The target was an ArnR1-like winged helix-turn-helix domain-containing protein from unclassified Candidatus Bathyarchaeota, possibly a single domain of it: MREDIPISERVLQTLHNLCATAPDLARRSEELARFLQLDMAEVERILEEYGCEGYVECYTNAEGGKRFYLTGKGIIKVCALFT

The starting binder was a nanobody: QVQLVESGGGLVQAGGSLRLSCAASGSTSGIDVLGWYRQAPGKERELVAAIIVANNELYYADSVKGRFTISRDNAKNTVYLQMNSLKPEDTAVYYCAAFDLGLYRAYWGQGTQVTVSS

Structure prediction before any mutation:
């Protein structure tokens, strides 16, 4: 993981690294915040922003918990980190 | 390690067509994204088209939608870019790219020049 990139892009990179690329593989904001060592509220704001742009989607499981995963558009966005 | 070799570039008149090919060799099992990028002089490299390997979902830059088609032939380990209705603004070096996001690696070809004359 590249820790010199902007925090918002580190969130996308982390979703990919945790294989959160489908509804069944979606990850909770608490888990992402723990991995990134960030406030959960900050991570949720970033995820909401990316959701508006179509890079991330929210999935609610049968127990009502919110989980997040990268869309295909989000995967392409992560590729930009290598240019 | 993945090696990528582009071919099919050249000089073409506006309105014409070209088909680029990108032959991949080496270990491709971890590649998540295959794509074509281009860079015109004085500009940043930009995405032209991409395929998400896991589900074959396709993405295109708005500037090429309806004119360019990305495809792949898994048996030949080859990615194609069919470019139709070419315009002078499509003039650029076109690069094939393969991305292994799990290893944080991008593999790039050497580039092939496409020049569209009016």
């Amino acid at each position: 993981m590249r820790e010199d990139i902007p925090i918002s892009e580190r969130v996308l990179q982390t979703l990919h690294n945790l294989c959160a690329t489908a509804p069944d593989l979606a990850r909770r904001s608490e888990e992402l915040a723990r991995f990134l060592q960030l406030d959960m509220a900050e991570v949720e704001r970033i995820l909401e922003e990316y959701g508006c742009e179509g890079y991330v989607e929210c999935y609610t499981n049968a127990e009502g918990g919110k989980r997040f995963y990268l869309t295909g558009k989000g995967i392409i966005k992560v590729c930009a980190l290598f240019t | 390690q993945v090696q990528l070799v582009e071919s099919g570039g050249g000089l073409v008149q506006a309105g014409g067509s070209l088909r680029l090919s990108c032959a991949a060799s080496g270990s491709t099992s971890g590649i998540d994204v295959l794509g074509w990028y281009r860079q015109a002089p004085g500009k940043e490299r930009e995405l032209v088209a991409a395929i998400i390997v896991a589900n074959n979902e396709l993405y295109y830059a708005d500037s090429v939608k309806g004119r360019f088609t990305i495809s792949r032939d898994n048996a030949k380990n080859t990615v194609y870019l069919q470019m139709n209705s070419l315009k002078p603004e499509d003039t650029a070096v076109y690069y094939c790219a393969a991305f292994d996001l799990g290893l944080y690696r991008a593999y790039w070809g050497q580039g092939t020049q496409v020049t569209v004359s009016s």

Numbering runs sequentially along each chain, without an antibody scheme. All structures and binding changes came from computer prediction, not laboratory measurement.

The site combined a largely nonpolar helical stretch of the target, G72 to C79, with F82 just beyond it, a polar helix face bearing Q13, H16 and N17, and the N-terminus. The binder's V33 in CDR1, and I52 and Y59 in CDR2, met the nonpolar stretch. In CDR3, F99, L101, Y104 and A106 surrounded target F82, with L101 and Y104 also reaching the polar face.

## Round 1: positions 59 and 106

The substitutions were Y to F at position 59 and A to V at position 106. Y59 had rested against target G72, K73 and I76, hydrogen bonding to the K73 backbone, while A106 touched target F82.

The pair tightened the predicted hold on the target and was carried forward. F59 kept its neighbors without the hydrogen bond, V106 stayed on F82, and binder Y37 and F99 gained contact with target T83. Valine may have covered F82 more fully, though either substitution could have been responsible.

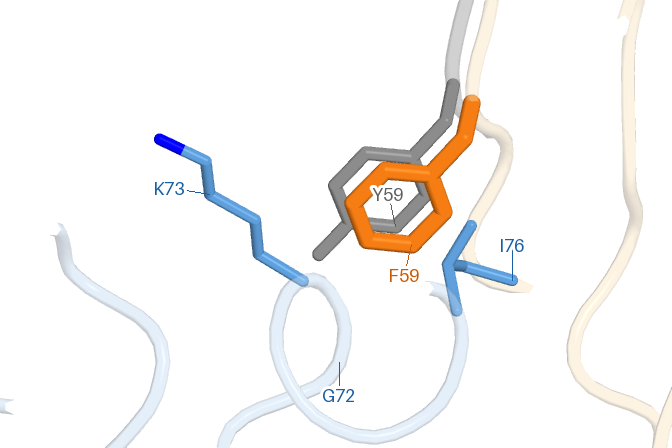
Y to F at position 59 beside target G72, K73 and I76, with the old side chain gray, the new one orange and target residues blue. Here and below, any dashes link polar atoms that lie close in one sampled model; the discussion ignores those that don't recur across predictions.

## Round 2: positions 33 and 102

Next came V to Y at position 33 and G to L at position 102. V33 had contacted target I76 and C79, while G102 only grazed H16 and N17.

The expected effect on affinity was strongly detrimental, and both were discarded. The model could not place this variant reliably. Tyrosine may have crowded the helix, or leucine may have suited its polar neighbors poorly.

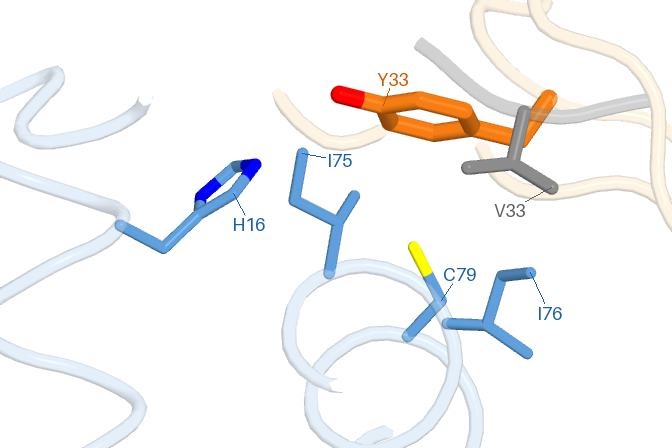
V to Y at position 33, with target H16, I75, I76 and C79.

## Round 3: positions 99 and 102

This round paired F to I at position 99 with G to D at position 102. F99 had lain against target C79, F82 and T83, and G102 still skimmed H16 and N17.

With both in place, the binder was predicted to outbind the best design so far, and replaced it. I99 retained C79 and F82. D102 hydrogen bonded to H16, touched N17 and bonded through its backbone to Q13. Binder D32 reached H16, and Y37 bonded to the C79 backbone, although L101 lost C79 and F82. The new polar contacts, a smaller residue at 99, or both may have helped.

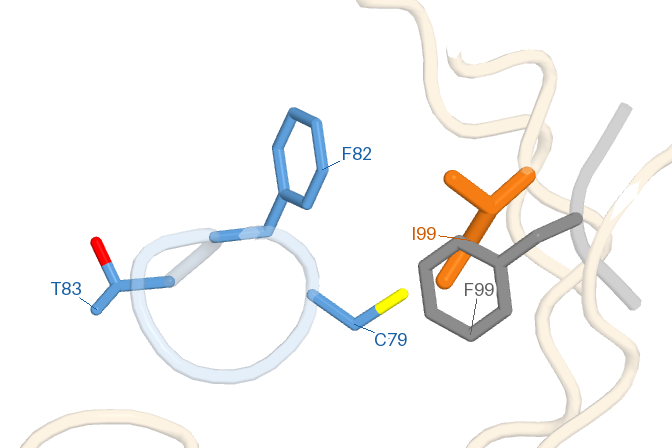
F to I at position 99, with target C79, F82 and T83.

## Round 4: positions 57 and 104

The substitutions were E to D at position 57 and Y to G at position 104. E57 had only brushed target G72. Y104 by now lay among R2, I5, V78 and F82, hydrogen bonding to E9 and, through its backbone, to R2.

The pair was predicted to be highly unfavorable and was dropped. No dependable binding arrangement emerged. Removing the well-connected tyrosine side chain seemed the likelier cause.

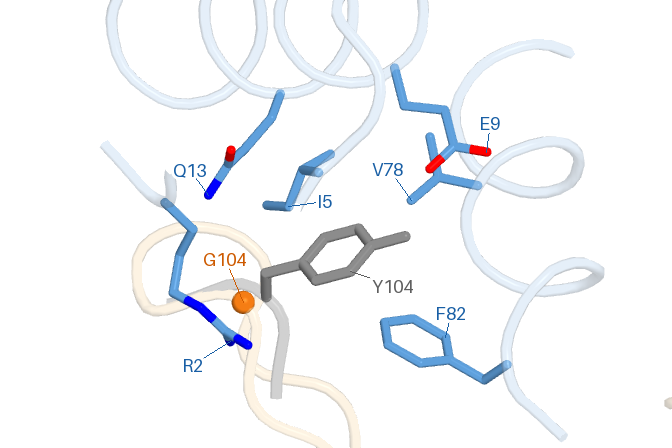
Y to G at position 104, overlaid on the earlier pose, with target R2, I5, E9, Q13, V78 and F82.

## Round 5: positions 59 and 101

Here F to L at position 59 accompanied L to V at position 101. F59 had touched target I76. L101 had nestled among H16, I75 and V78, its backbone hydrogen bonded to Q13.

Modelled binding dropped sharply, and neither was kept. The binder's position became uncertain. Both replacements were still hydrophobic but smaller, suggesting that reach and shape mattered at one or both sites.

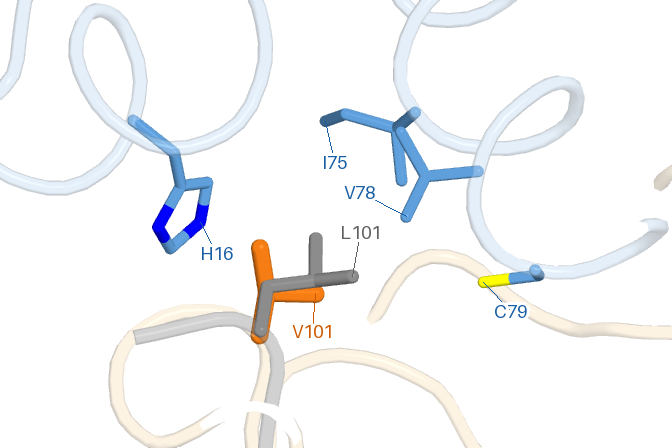
L to V at position 101, overlaid on the earlier pose, with target H16, I75, V78 and C79.

## Round 6: positions 99 and 102

This variant carried I to M at position 99 and D to T at position 102. I99 had contacted target C79 and F82, while D102 engaged Q13, H16 and N17.

The predicted hold was much looser, so the best design so far stood. M99 kept the same partners, but T102 lost the hydrogen bonds and only skimmed H16 and N17. Binder D32, R45 and L47 also lost contacts. Flexible methionine may have seated the loop differently, but its effect could not be separated from threonine's.

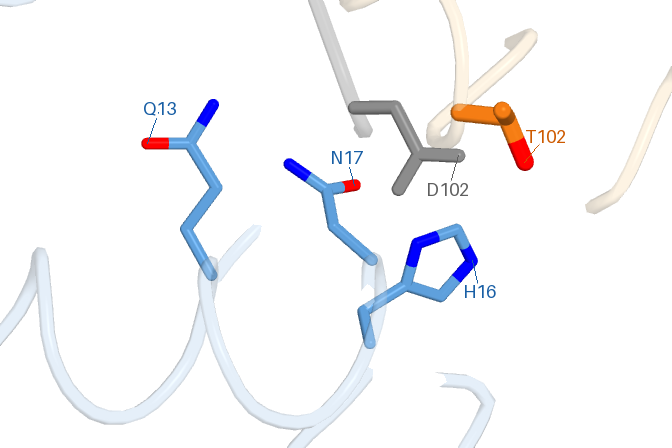
D to T at position 102, with target Q13, H16 and N17.

## Round 7: positions 101 and 106

The substitutions were L to N at position 101 and V to F at position 106. L101 had bridged target H16, I75 and V78, and V106 had touched F82.

The computed effect on affinity was severely detrimental, and the pair was set aside. The complex had no trustworthy geometry. Asparagine probably suited the nonpolar I75 and V78 poorly, and phenylalanine may have been too bulky beside F82.

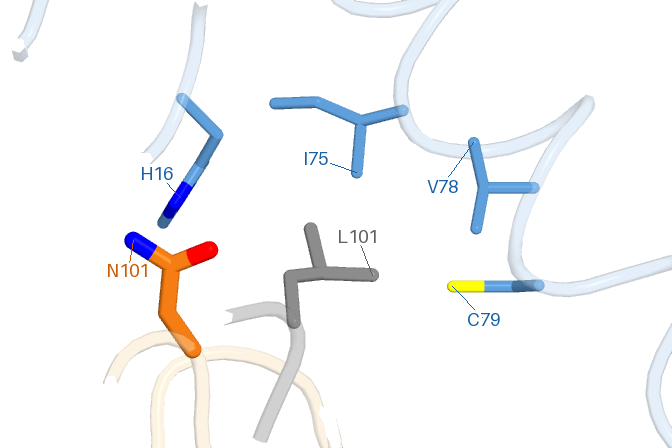
L to N at position 101, overlaid on the earlier pose, with target H16, I75, V78 and C79.

## Round 8: positions 102 and 106

Next were D to S at position 102 and V to M at position 106. D102 had hydrogen bonded to target Q13 and H16, while V106 leaned on F82.

With these in place, the binder was predicted to fall far short of the best design so far, which remained. Its placement was unresolved. Serine may have supported the loop less well, or methionine may have fitted worse than compact valine.

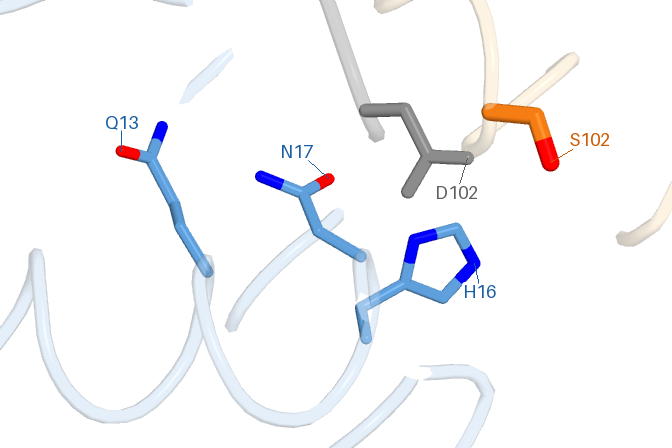
D to S at position 102, with target Q13, H16 and N17.

## Round 9: positions 59 and 106

This round combined F to E at position 59 with V to I at position 106. The old residues had touched target I76 and F82, respectively.

The combination was computed to be very unfavorable and was discarded. No convincing complex formed in the model. A charge beside nonpolar I76 was the more obvious suspect, though isoleucine's extra bulk could have contributed.

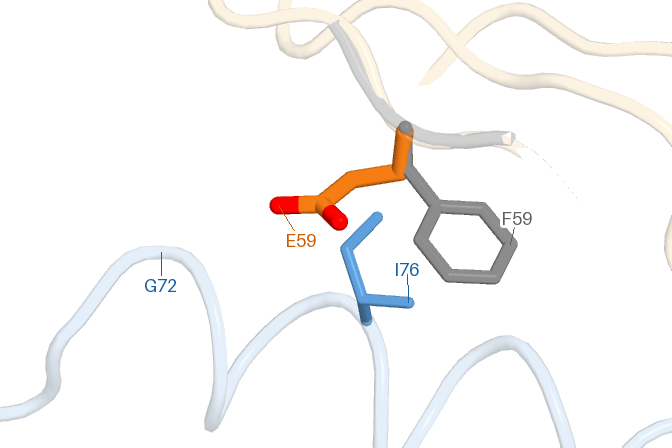
F to E at position 59, overlaid on the earlier pose, with target G72 and I76.

## Round 10: positions 32 and 102

The substitutions were D to Y at position 32 and D to R at position 102. Both aspartates had contacted target H16, and D102 also reached Q13 and N17.

Predicted binding fell steeply, and neither was retained. The model found no reliable fit. Replacing both small acidic groups with large side chains, one positive, plausibly crowded H16 and deprived it of polar partners.

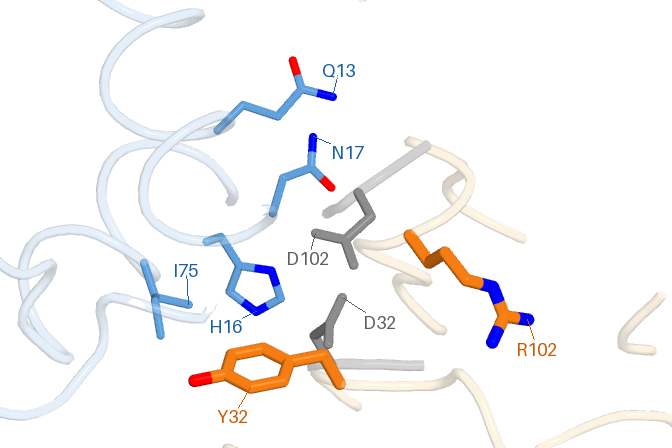
D to Y at position 32 and D to R at position 102, overlaid on the earlier pose, with target Q13, H16, N17 and I75.

## Round 11: positions 101 and 104

Here L to P at position 101 came with Y to D at position 104. L101 had contacted target Q13, H16, I75 and V78, while Y104 spanned R2, I5, E9, V78 and F82.

The modelled hold loosened greatly, and the pair was dropped. The binding geometry was uncertain. Proline restricts the backbone and lacks its NH group, while aspartate put a charge near I5, F82 and acidic E9. Either could have disrupted CDR3.

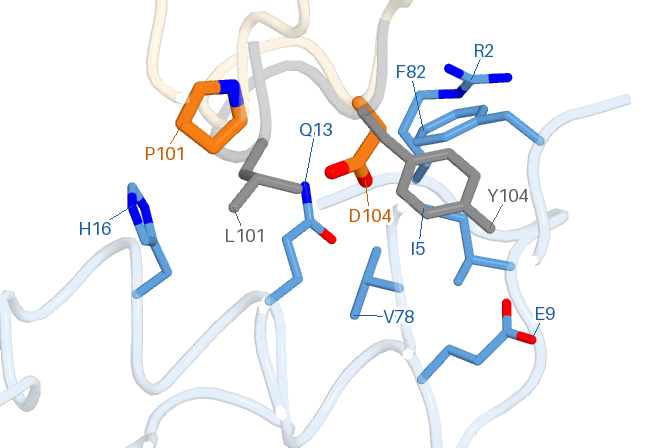
L to P at position 101 and Y to D at position 104, overlaid on the earlier pose, with target R2, I5, E9, Q13, H16, V78 and F82.

## Round 12: positions 32 and 104

This variant had D to T at position 32 and Y to G at position 104. D32 had touched target H16, and Y104 had filled the space between the target's N-terminus and F82.

The expected effect on affinity was heavily detrimental, so neither was kept. T32 still met H16, but G104 only grazed Q13 and F82, and binder Y37, R45 and L47 lost contacts near the target's C-terminus. The vacated space probably mattered, as might the charge lost at 32.

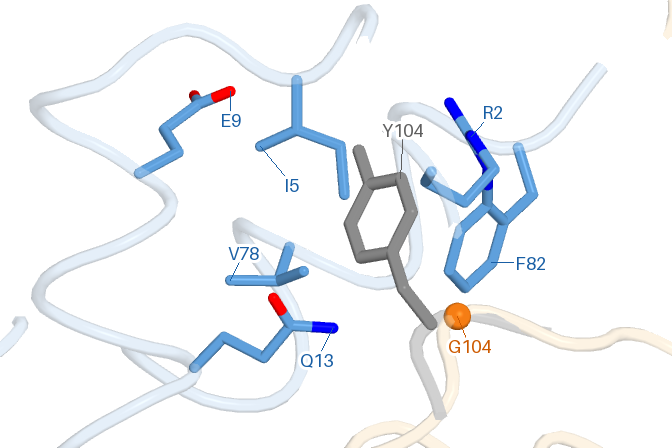
Y to G at position 104, with target R2, I5, E9, Q13, V78 and F82.

## Round 13: positions 57 and 101

The substitutions were E to D at position 57 and L to P at position 101. E57 had been marginally in touch with target G72, whereas L101 sat among H16, I75 and V78 and bonded to Q13.

With both in place, the binder was predicted to underperform the best design so far by a wide margin and was set aside. It could not be positioned with confidence. Losing the central leucine seemed more consequential than shortening a peripheral acid.

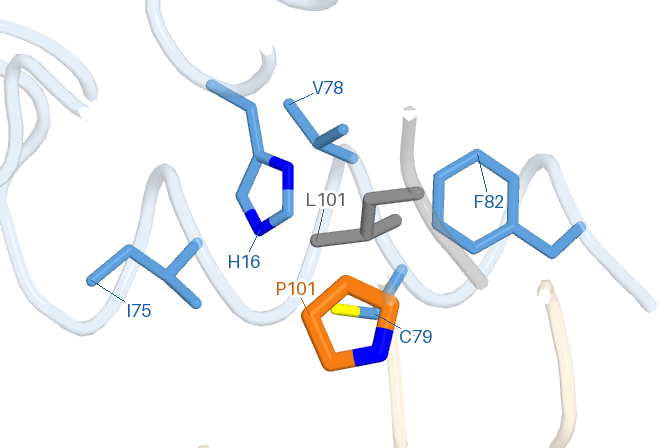
L to P at position 101, with target H16, I75, V78, C79 and F82.

## Round 14: position 104

The sole substitution was Y to L at position 104. Y104 had contacted target R2, I5, V78 and F82, with hydrogen bonds to R2 and E9.

The change was predicted to be favorable and was carried forward. L104 made neither hydrogen bond but lay against R2, I5, Q13 and F82. Binder W108 gained F82, while L47 lost C79 and A80. Alongside the glycine and aspartate variants, this suggested that well-fitted nonpolar bulk mattered more here than hydrogen bonding.

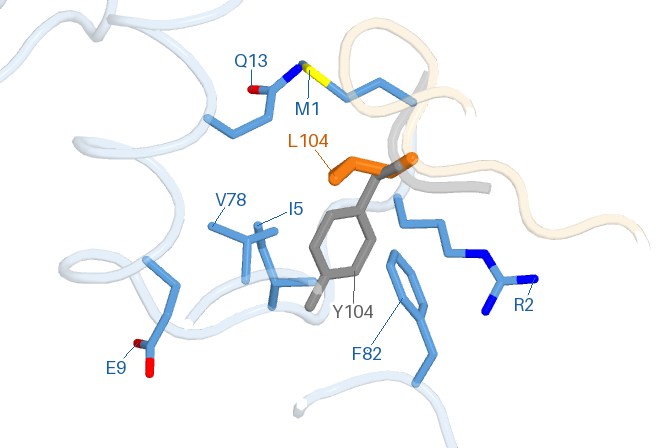
Y to L at position 104, with target M1, R2, I5, E9, Q13, V78 and F82.

## Round 15: position 32

This round tested D to N at position 32 alone. D32 now both touched and hydrogen bonded to target H16.

Computed binding dropped sharply, and aspartate stayed. N32 lost the hydrogen bond and only brushed H16. Binder I52 lost I76, while F59 gained G72 and K73. Because asparagine is nearly the same size, the carboxylate was probably what counted, consistent with the tyrosine and threonine variants.

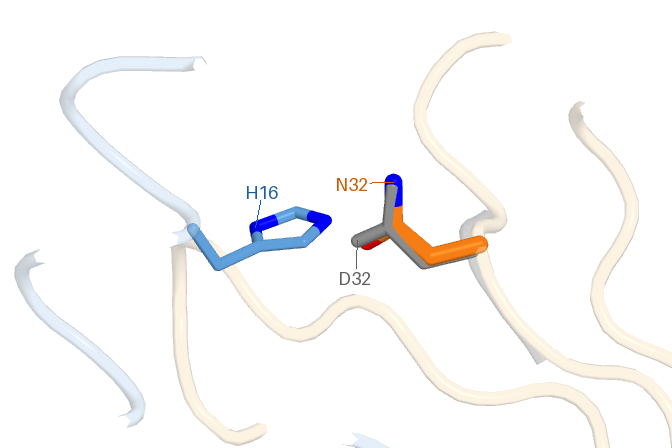
D to N at position 32, with target H16.

## Round 16: positions 102 and 103

The substitutions were D to T at position 102 and L to N at position 103. D102 had hydrogen bonded to target Q13 and H16 and touched N17. L103 had no consistent target contact.

The predicted hold became tighter, and both were kept. T102 retained only the backbone bond to Q13, and N103 lightly touched M1 and R2. These contacts did not explain the gain, though replacing a possibly exposed leucine may have helped. Threonine had also appeared in round 6, so its value may have depended on the neighboring residues.

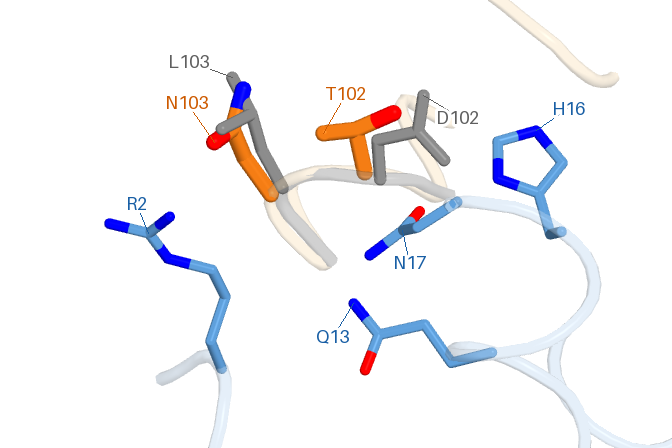
D to T at position 102 and L to N at position 103, with target R2, Q13, H16 and N17.

## Round 17: positions 99 and 106

This round paired I to A at position 99 with V to A at position 106. Both old residues had touched target F82, and I99 also met C79.

The predicted effect on affinity was strongly detrimental, and both were discarded. No credible placement remained. Trimming both side chains probably left F82 poorly covered.

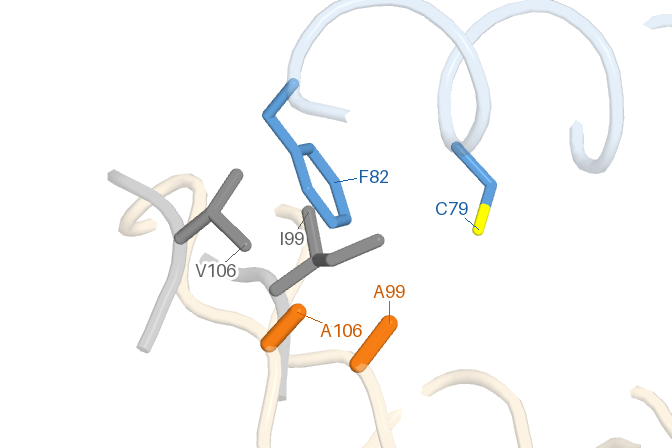
I to A at position 99 and V to A at position 106, with target C79 and F82.

## The resulting design

The best design overall came from round 16: QVQLVESGGGLVQAGGSLRLSCAASGSTSGIDVLGWYRQAPGKERELVAAIIVANNELFYADSVKGRFTISRDNAKNTVYLQMNSLKPEDTAVYYCAAIDLTNLRVYWGQGTQVTVSS

It differed from the start by F59, I99, T102, N103, L104 and V106. Its interface was modelled with confidence, and its predicted binding was far better than the starting design's.

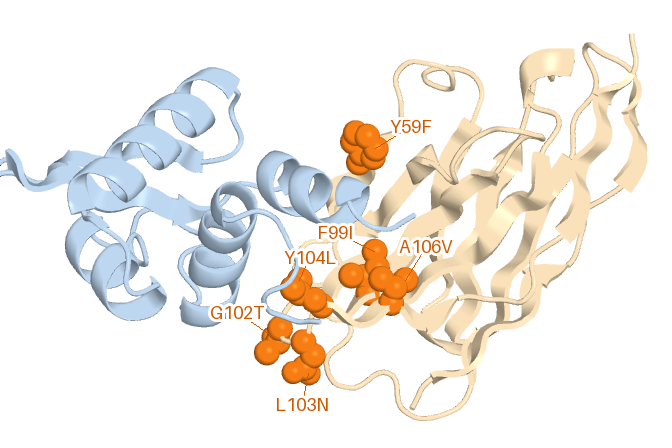
The whole final complex, with the target pale blue, the binder pale orange and side chains that differ from the start as orange spheres.

The predictions favored nonpolar cover around target F82, supplied by binder I99, L104 and V106 with framework Y37 and W108. Along the nonpolar helix, they favored L101 against I75 and V78, F59 against I76, and V33 and I52 alongside. The polar anchors were D32 at target H16, backbone bonds from 101 and 102 to Q13, and bonds from Y37 and R45 to the backbones of C79 and T83. Position 102 accommodated aspartate or threonine, depending on context.

The clearest lessons, from single substitutions, were to prefer leucine to tyrosine at 104 and keep the acid at 32. Paired substitutions argued more tentatively against replacing L101, placing glycine or aspartate at 104, shrinking or charging 59, adding bulk at 33, 102 or 106, and trimming 99 and 106 together.